Scientist: The target is the bacterial protein YunG: MISSSEENIKEFQNILYKCWSINSSSKWTSNNPANGQCGVTSLVVNDFFGGDILKTKTLEGWHYYNRIEDNRFDFTDSQFLEKPMYLDILSNREEAFSDTNTEQYEYLRSRIKEYYSNM

The starting nanobody, numbered sequentially along its chain, is: QWQLVESGGGLVQAGGSLRLSCTASGFSVRLNTMGWYRQTAGNEREWVAFIYPAGRLKYADSVKGRFTISRDNAKNTVYLQMNSLKPEDTAVYYCATQDWDGVTLTTYWGQGTPVTVSS

Predicted structure:
């Protein structure tokens, strides 16, 4: 059992903020670093925490996020002015990958791993 | 080269305990999901326990409460503490990790360490 899962989630969120860039999403800006990052981020969260990948429908298309130990986590919700309506539809790694590509995914997972290695 | 080397297997009486070790090289056990699997003759390998980079643990129902997976990041080593051993725990135990790049899934296995539990 994780001794403090809330602390692990918060730390991971902070690391994501530092690692997101134009190389993990073409929509990234300094004012909205989570923009366009949902597919790639849901995959890397799944790599580190396990659990499920979930999806919901937005006007812009599918939005991907995570479920860890029966709790919903949307690490990229800061990209939205208002929270989406979460339908919690079960998704998978292949569907989330369709929202990204190998270069963006490899970039983000490598940057996060590098960050942890230097801690 | 990603490599895994198991050790610690042997002969033990039912009710006894044994600790398996798996030392990794070429990658960090802290940053990759690590698993223990076991295999009896004539059967496919079955998963036993996982530890995710963020520290979340998972166990097969048959071993819950008896087995504990853990890791020592400084030694780049994963452990399986096996308590209250039963004859049906007799198997070759394998350490493993997987690497998925968005397209190709590669599984890296150790050589296996045999465990025999006598009645």
């Amino acid at each position: 059992m994780i001794s403090s899962s809330e602390e692990n989630i918060k730390e991971f969120q902070n690391i994501l903020y530092k690692c997101w860039s134009i190389n993990s999403s073409s929509k990234w800006t300094s004012n909205n670093p989570a923009n366009g990052q949902c597919g790639v981020t849901s995959l890397v969260v799944n790599d580190f925490f396990g659990g499920d990948i979930l999806k919901t429908k937005t006007l812009e298309g599918w939005h991907y996020y995570n479920r860890i130990e029966d709790n919903r986590f949307d690490f990229t919700d800061s990209q939205f002015l208002e929270k989406p309506m979460y339908l919690d539809i079960l998704s998978n790694r292949e569907e989330a990958f369709s929202d990204t590509n190998t270069e963006q995914y490899e970039y983000l997972r490598s940057r996060i791993k590098e960050y942890y290695s230097n801690m | 080269q990603w490599q895994l080397v198991e050790s610690g297997g042997g002969l033990v009486q039912a009710g006894g305990s044994l600790r398996l070790s798996c030392t990794a090289s070429g990658f960090s056990v802290r940053l990759n999901t690590m698993g223990w699997y076991r295999q009896t003759a004539g059967n496919e390998r079955e998963w036993v326990a996982f530890i995710y980079p963020a520290g979340r643990l998972k166990y097969a129902d048959s071993v819950k409460g008896r087995f504990t997976i853990s890791r020592d990041n400084a030694k780049n080593t994963v452990y399986l503490q096996m308590n209250s051993l039963k004859p049906e725990d007799t198997a070759v135990y394998y350490c493993a990790t997987q690497d998925w790049d968005g397209v190709t899934l590669t599984t890296y296995w150790g050589q296996g360490t045999p465990v025999t539990v006598s009645s």

Colleague: All structures and effects on binding described here are computed predictions, not laboratory measurements.

Scientist: What does Leu31Asn do in the binder's CDR1 loop?

Colleague: It is predicted to be strongly deleterious. Leucine rests against target Lys113 and Tyr116, whereas the mutant cannot be placed reliably. A polar amide probably suits the lysine's hydrocarbon stem and the tyrosine's ring poorly.

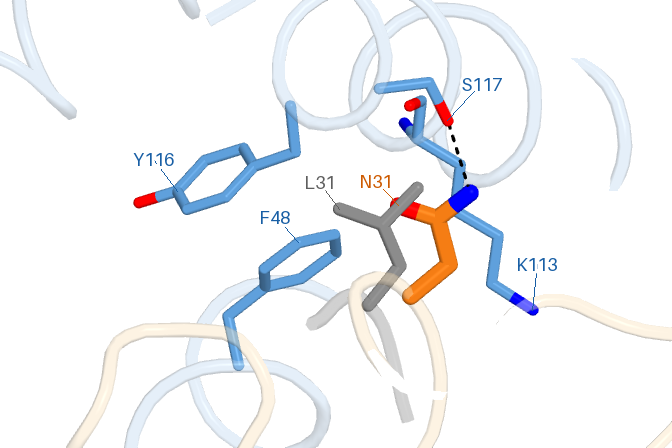
Leu31Asn beside target Lys113 and Tyr116, with the old side chain gray, the new one orange and target residues blue. The close-ups each come from a single predicted structure, whose polar contacts are dashed; only those that persist from model to model count as bonds in the text.

Scientist: And Thr33Ile+Pro53His+Gly102Ser, one mutation in each binding loop?

Colleague: Predicted affinity falls sharply. In the baseline, Pro53 lies against target Phe48, while Thr33 grazes target Asp47 and Gly102 grazes target Phe97 and Tyr105. No dependable complex emerges, and the blame cannot be assigned to any one mutation.

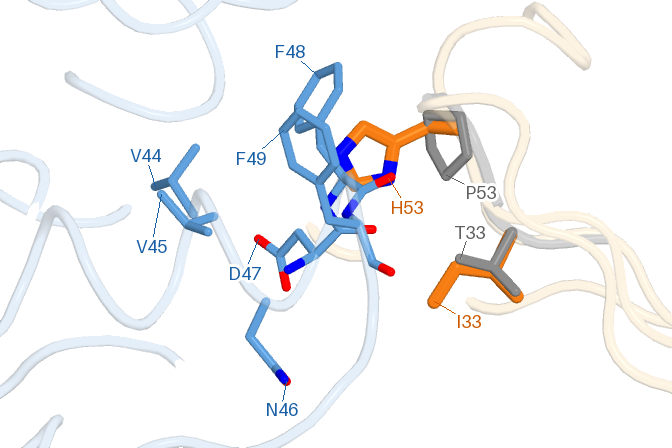
Thr33Ile+Pro53His overlaid on the baseline pose, near target Asp47 and Phe48.

Scientist: How about Asn32Trp+Trp100Leu+Asp101Lys, across CDR1 and CDR3?

Colleague: That is predicted to be neutral, so it is not kept. Position 32 trades a hydrogen bond to target Lys113 for packing against Arg109 and Lys113. Leu100 gives up tryptophan's packing with target Leu43, Phe97 and Tyr105 but still touches Arg93, and its backbone bonds to Tyr105 as well as Arg109. Position 101 stays peripheral. Gains and losses may cancel.

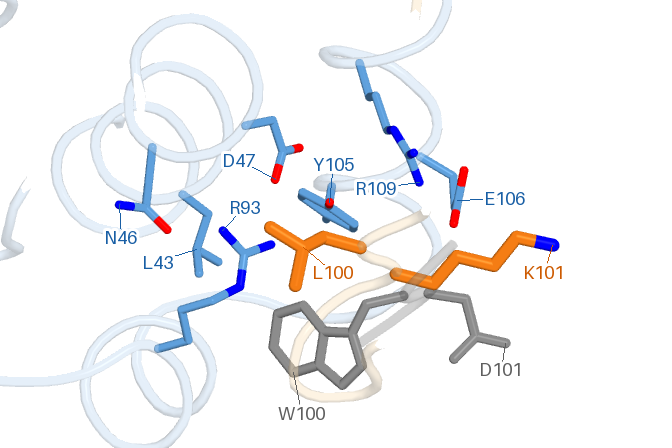
Trp100Leu+Asp101Lys with target Leu43, Arg93, Tyr105 and Arg109.

Scientist: What about Trp100Pro alone?

Colleague: It is far inferior by the score, with no trustworthy placement. Proline removes the large ring that meets target Leu43, Arg93, Phe97 and Tyr105, and may distort the backbone that bonds to Arg109.

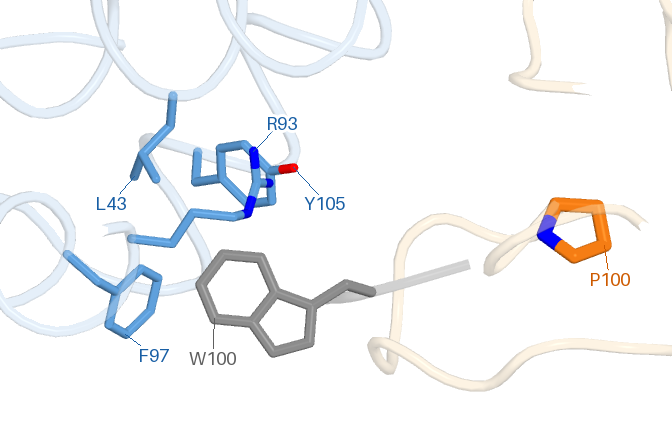
Trp100Pro overlaid on the baseline pose, among target Leu43, Arg93, Phe97 and Tyr105.

Scientist: And Pro53Trp, in CDR2?

Colleague: Predicted affinity drops steeply. The compact proline fits against target Phe48, and a bulky indole may lack room there, though the mutant's position is too uncertain to confirm that.

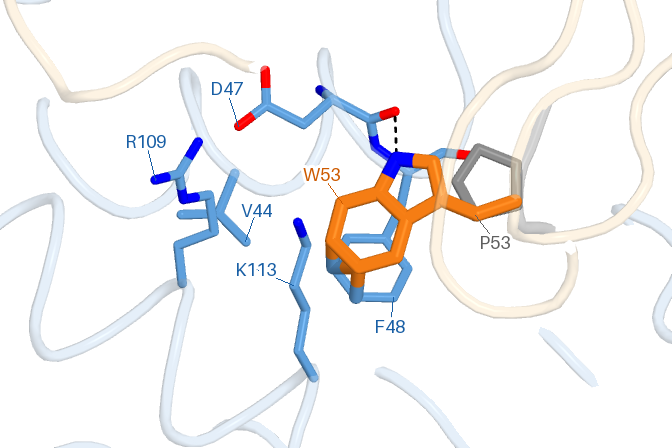
Pro53Trp near target Asp47, Phe48 and Lys113.

Scientist: What happens with Leu31Lys+Pro53Tyr+Val103Ile?

Colleague: It is predicted to be highly deleterious and finds no convincing fit. It puts a positive charge beside target Lys113 and a large ring beside Phe48, while altering a CDR3 valine that only brushes target Thr102. The first two changes are plausible culprits, but this mutant cannot separate them.

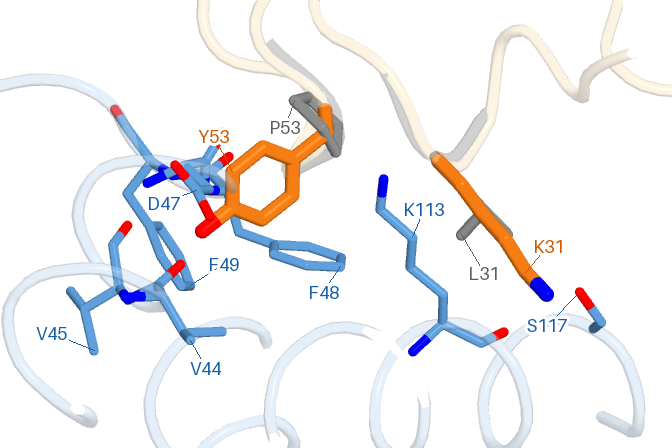
Leu31Lys+Pro53Tyr superimposed on the baseline pose, with target Phe48 and Lys113.

Scientist: And Trp100Asp?

Colleague: Predicted affinity falls a long way, and the docking becomes unreliable. Although target Arg93 and Arg109 are nearby, a short carboxylate probably sits badly among Leu43, Phe97 and Tyr105. Leucine's tolerance in the earlier combination fits a preference for sizeable hydrophobic side chains.

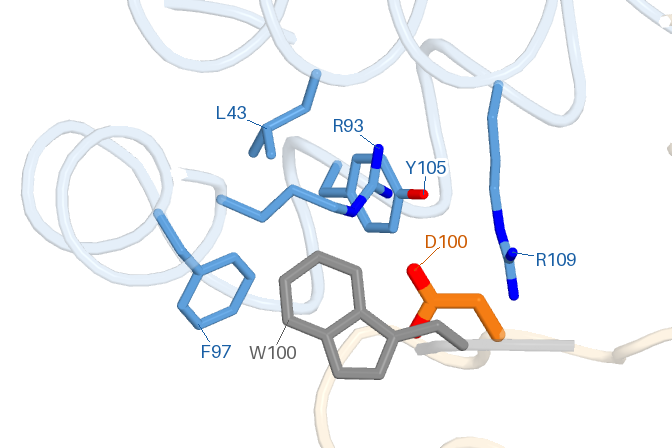
Trp100Asp overlaid on the baseline pose, with target Leu43, Arg93, Phe97, Tyr105 and Arg109.

Scientist: What of Tyr52Trp+Pro53Ile+Leu57Lys, all in CDR2?

Colleague: Predicted affinity rises, and this mutant becomes the baseline. Trp52 keeps tyrosine's contacts with target Phe49 and Gly50 and adds Phe48. Ile53 still lies against target Phe48 and gains a backbone-to-backbone hydrogen bond with it, plausibly using the amide hydrogen that proline lacks. Position 57 makes no lasting contact either way. In CDR1, Leu31 loses target Tyr116 but its backbone bonds to Lys113, which binder Asn32 releases. The credit belongs to the mutations jointly.

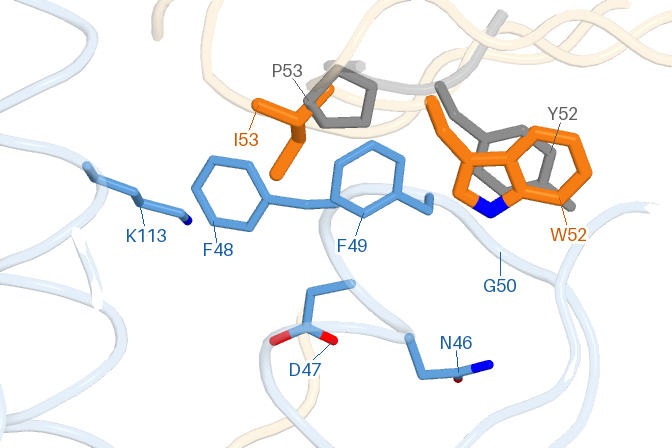
Tyr52Trp+Pro53Ile beside target Phe48, Phe49 and Gly50.

Scientist: On that baseline, how does Leu31Arg fare?

Colleague: It is much inferior by the score. Leucine both packs against and bonds to target Lys113, while arginine yields no credible complex. Lost hydrophobic contact would explain this and Leu31Asn alike, and charge repulsion may add to it.

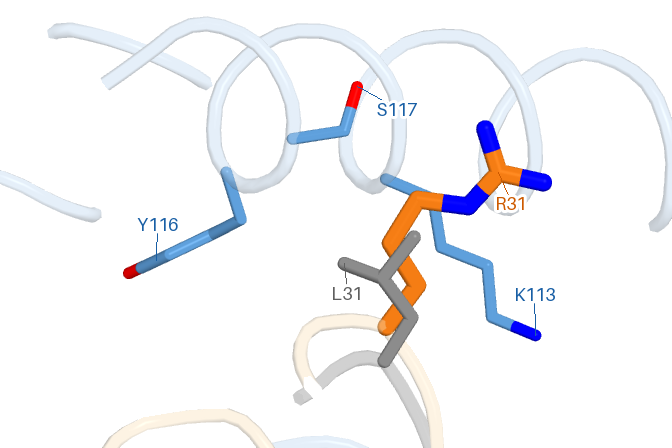
Leu31Arg with target Lys113, Tyr116 and Ser117.

Scientist: And Arg56Lys, in CDR2?

Colleague: It is predicted to be deleterious. Arginine forms a salt bridge with target Glu69 and a hydrogen bond to the Phe49 backbone, but lysine merely skims both. Binder Trp52 also loses its packing with target Phe48, and binder Ile53 its bond there. Positive charge alone seems insufficient.

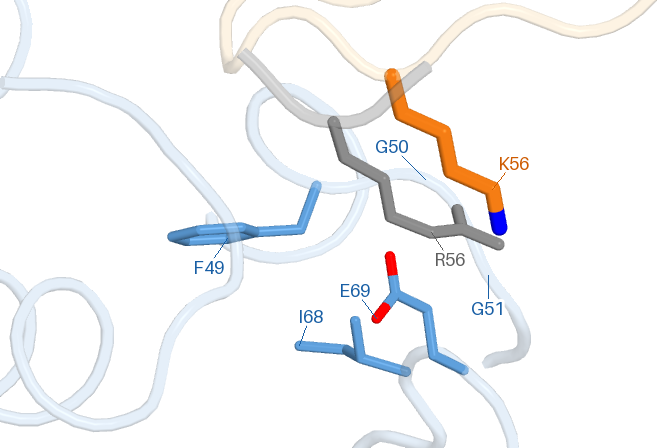
Arg56Lys near target Phe49, Gly51 and Glu69.

Scientist: What about Arg56Thr?

Colleague: It is predicted to be beneficial and joins the baseline. Threonine gives up the salt bridge, yet keeps the bond to target Phe49's backbone and nestles against both Phe49 and Glu69. Binder Leu31 stops packing against target Lys113. A close fit with a hydrogen bond apparently matters more at position 56 than charge.

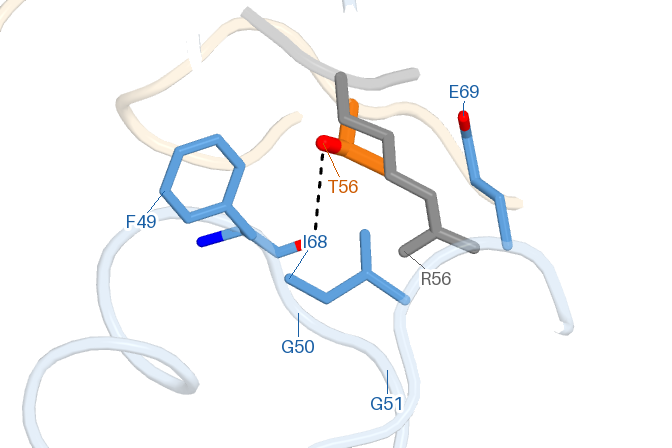
Arg56Thr near target Phe49, Gly50 and Glu69.

Scientist: And Leu31Val+Trp52Met+Ala54Leu, spanning CDR1 and CDR2?

Colleague: Predicted affinity plunges, leaving no reliable arrangement. The mutant shortens the side chain touching target Tyr116, removes the ring over Phe48, Phe49 and Gly50, and enlarges an alanine whose backbone pairs with that of target Phe48. Lost packing or crowding could be responsible.

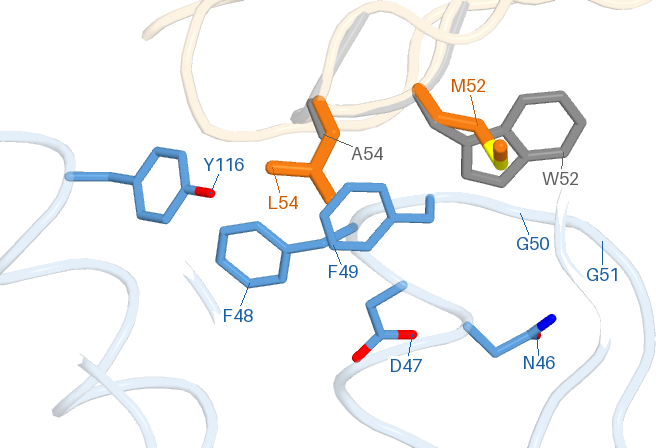
Trp52Met+Ala54Leu superimposed on the baseline pose, with target Phe48, Phe49 and Gly50.

Scientist: What does Thr56Asn do?

Colleague: It is level by the score, so threonine stays. Asparagine still leans on target Phe49 but hydrogen-bonds to Glu69 instead of the Phe49 backbone. One polar contact seems to substitute for another.

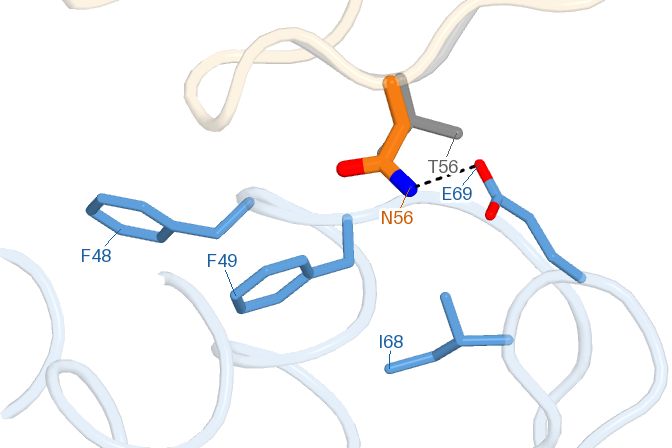
Thr56Asn beside target Phe49 and Glu69.

Scientist: And Ile53Tyr?

Colleague: It is predicted to be severely deleterious. Isoleucine's packing and backbone bond with target Phe48 give way to an uncertain placement. Tyrosine could offer the same backbone bond, so ring bulk is the likelier problem, consistent with the earlier aromatic substitutions here.

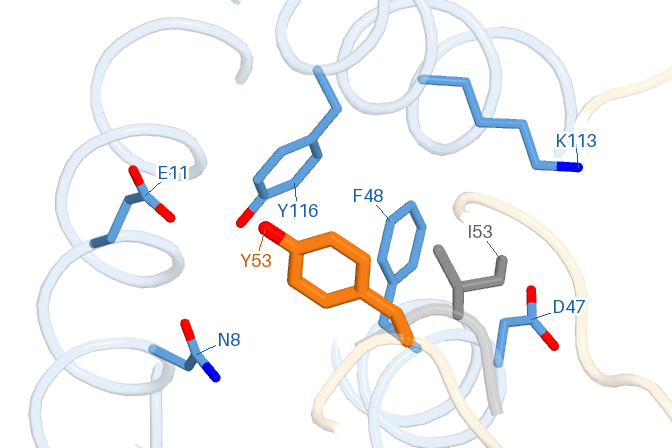
Ile53Tyr among target Asn8, Phe48, Lys113 and Tyr116.

Scientist: How about Trp52Arg?

Colleague: That mutant is far inferior by the score and has no well-defined binding mode. A flexible, charged side chain probably cannot replace a broad aromatic face against target Phe48, Phe49 and Gly50.

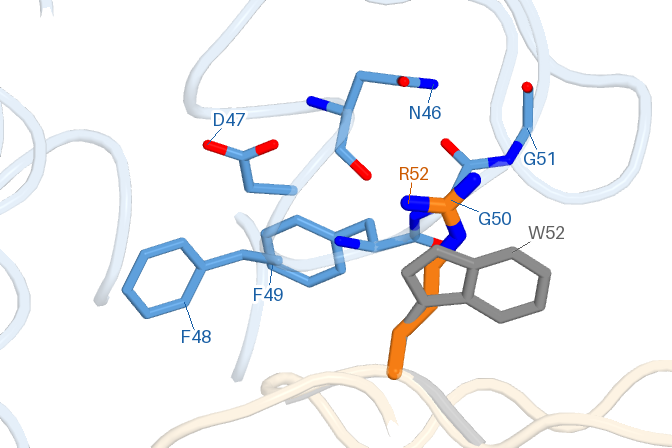
Trp52Arg overlaid on the baseline pose, by target Phe48, Phe49 and Gly50.

Scientist: And Ser28Asp, in CDR1?

Colleague: It is predicted to be neutral and is not carried forward. Neither residue engages the target consistently, which probably explains the indifference. Binder Arg30 loses its hydrogen bond to target Tyr116's backbone without evident cost.

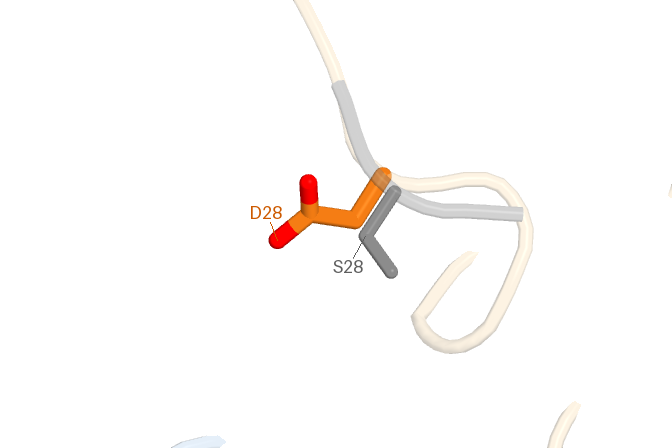
Ser28Asp, with no target residue close enough to be drawn.

Scientist: What happens with Gly102Val, in CDR3?

Colleague: Predicted affinity rises, and valine is kept. Glycine hardly reaches target Phe97 and Tyr105, whereas valine presses against both, and its backbone bonds to Arg93. Binder Leu31 gains contact with target Ser117, and binder Ile53 with target Tyr116. These gains seem to outweigh binder Trp100 losing target Leu43 and Phe97, and binder Asp101 approaching the target's similarly charged Glu106.

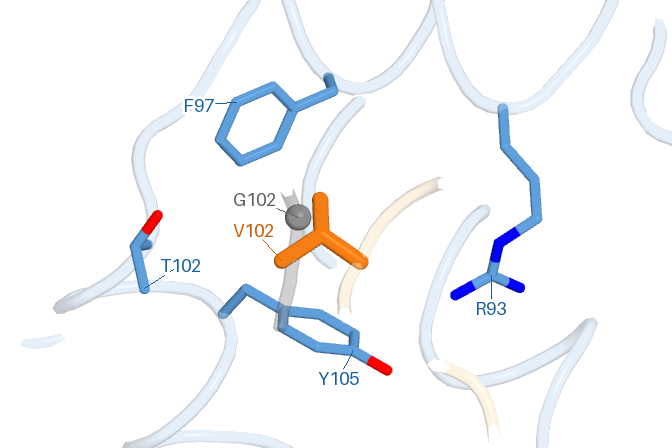
Gly102Val with target Arg93, Phe97, Thr102 and Tyr105.

Scientist: Which design is best overall?

Colleague: The one carrying Tyr52Trp+Pro53Ile+Arg56Thr+Leu57Lys+Gly102Val. It is far superior to the start by the score, and its interface is confidently predicted: QWQLVESGGGLVQAGGSLRLSCTASGFSVRLNTMGWYRQTAGNEREWVAFIWIAGTKKYADSVKGRFTISRDNAKNTVYLQMNSLKPEDTAVYYCATQDWDVVTLTTYWGQGTPVTVSS

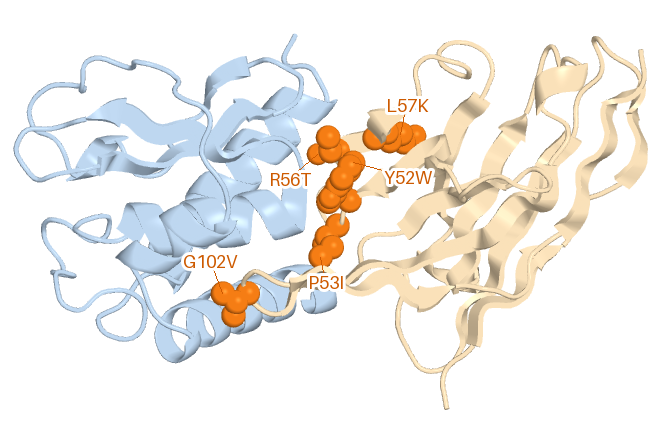
The whole final complex, with the target pale blue, the binder pale orange and side chains that differ from the start as orange spheres.

Scientist: So what does YunG want from a binder?

Colleague: The predictions favor a CDR2 fitted closely to target Phe48, Phe49 and Gly50. That means an aromatic residue at binder position 52, a non-aromatic one such as isoleucine at 53, and backbone hydrogen bonds from 53 and 54. Alanine serves at 54, though it is never varied alone. At 56 they favor a short hydrogen-bonding residue, threonine or asparagine, over a long positive one.

They also favor leucine at binder position 31, by target Lys113 and Tyr116, a sizeable hydrophobic residue at 100 against target Arg93, and valine at 102 against target Phe97 and Tyr105. Binder Asp99 pairs with target Arg109, but its importance is untested. The predictions argue against polar or charged residues at 31, arginine at 52, aromatic rings at 53, lysine at 56, and proline or aspartate at 100.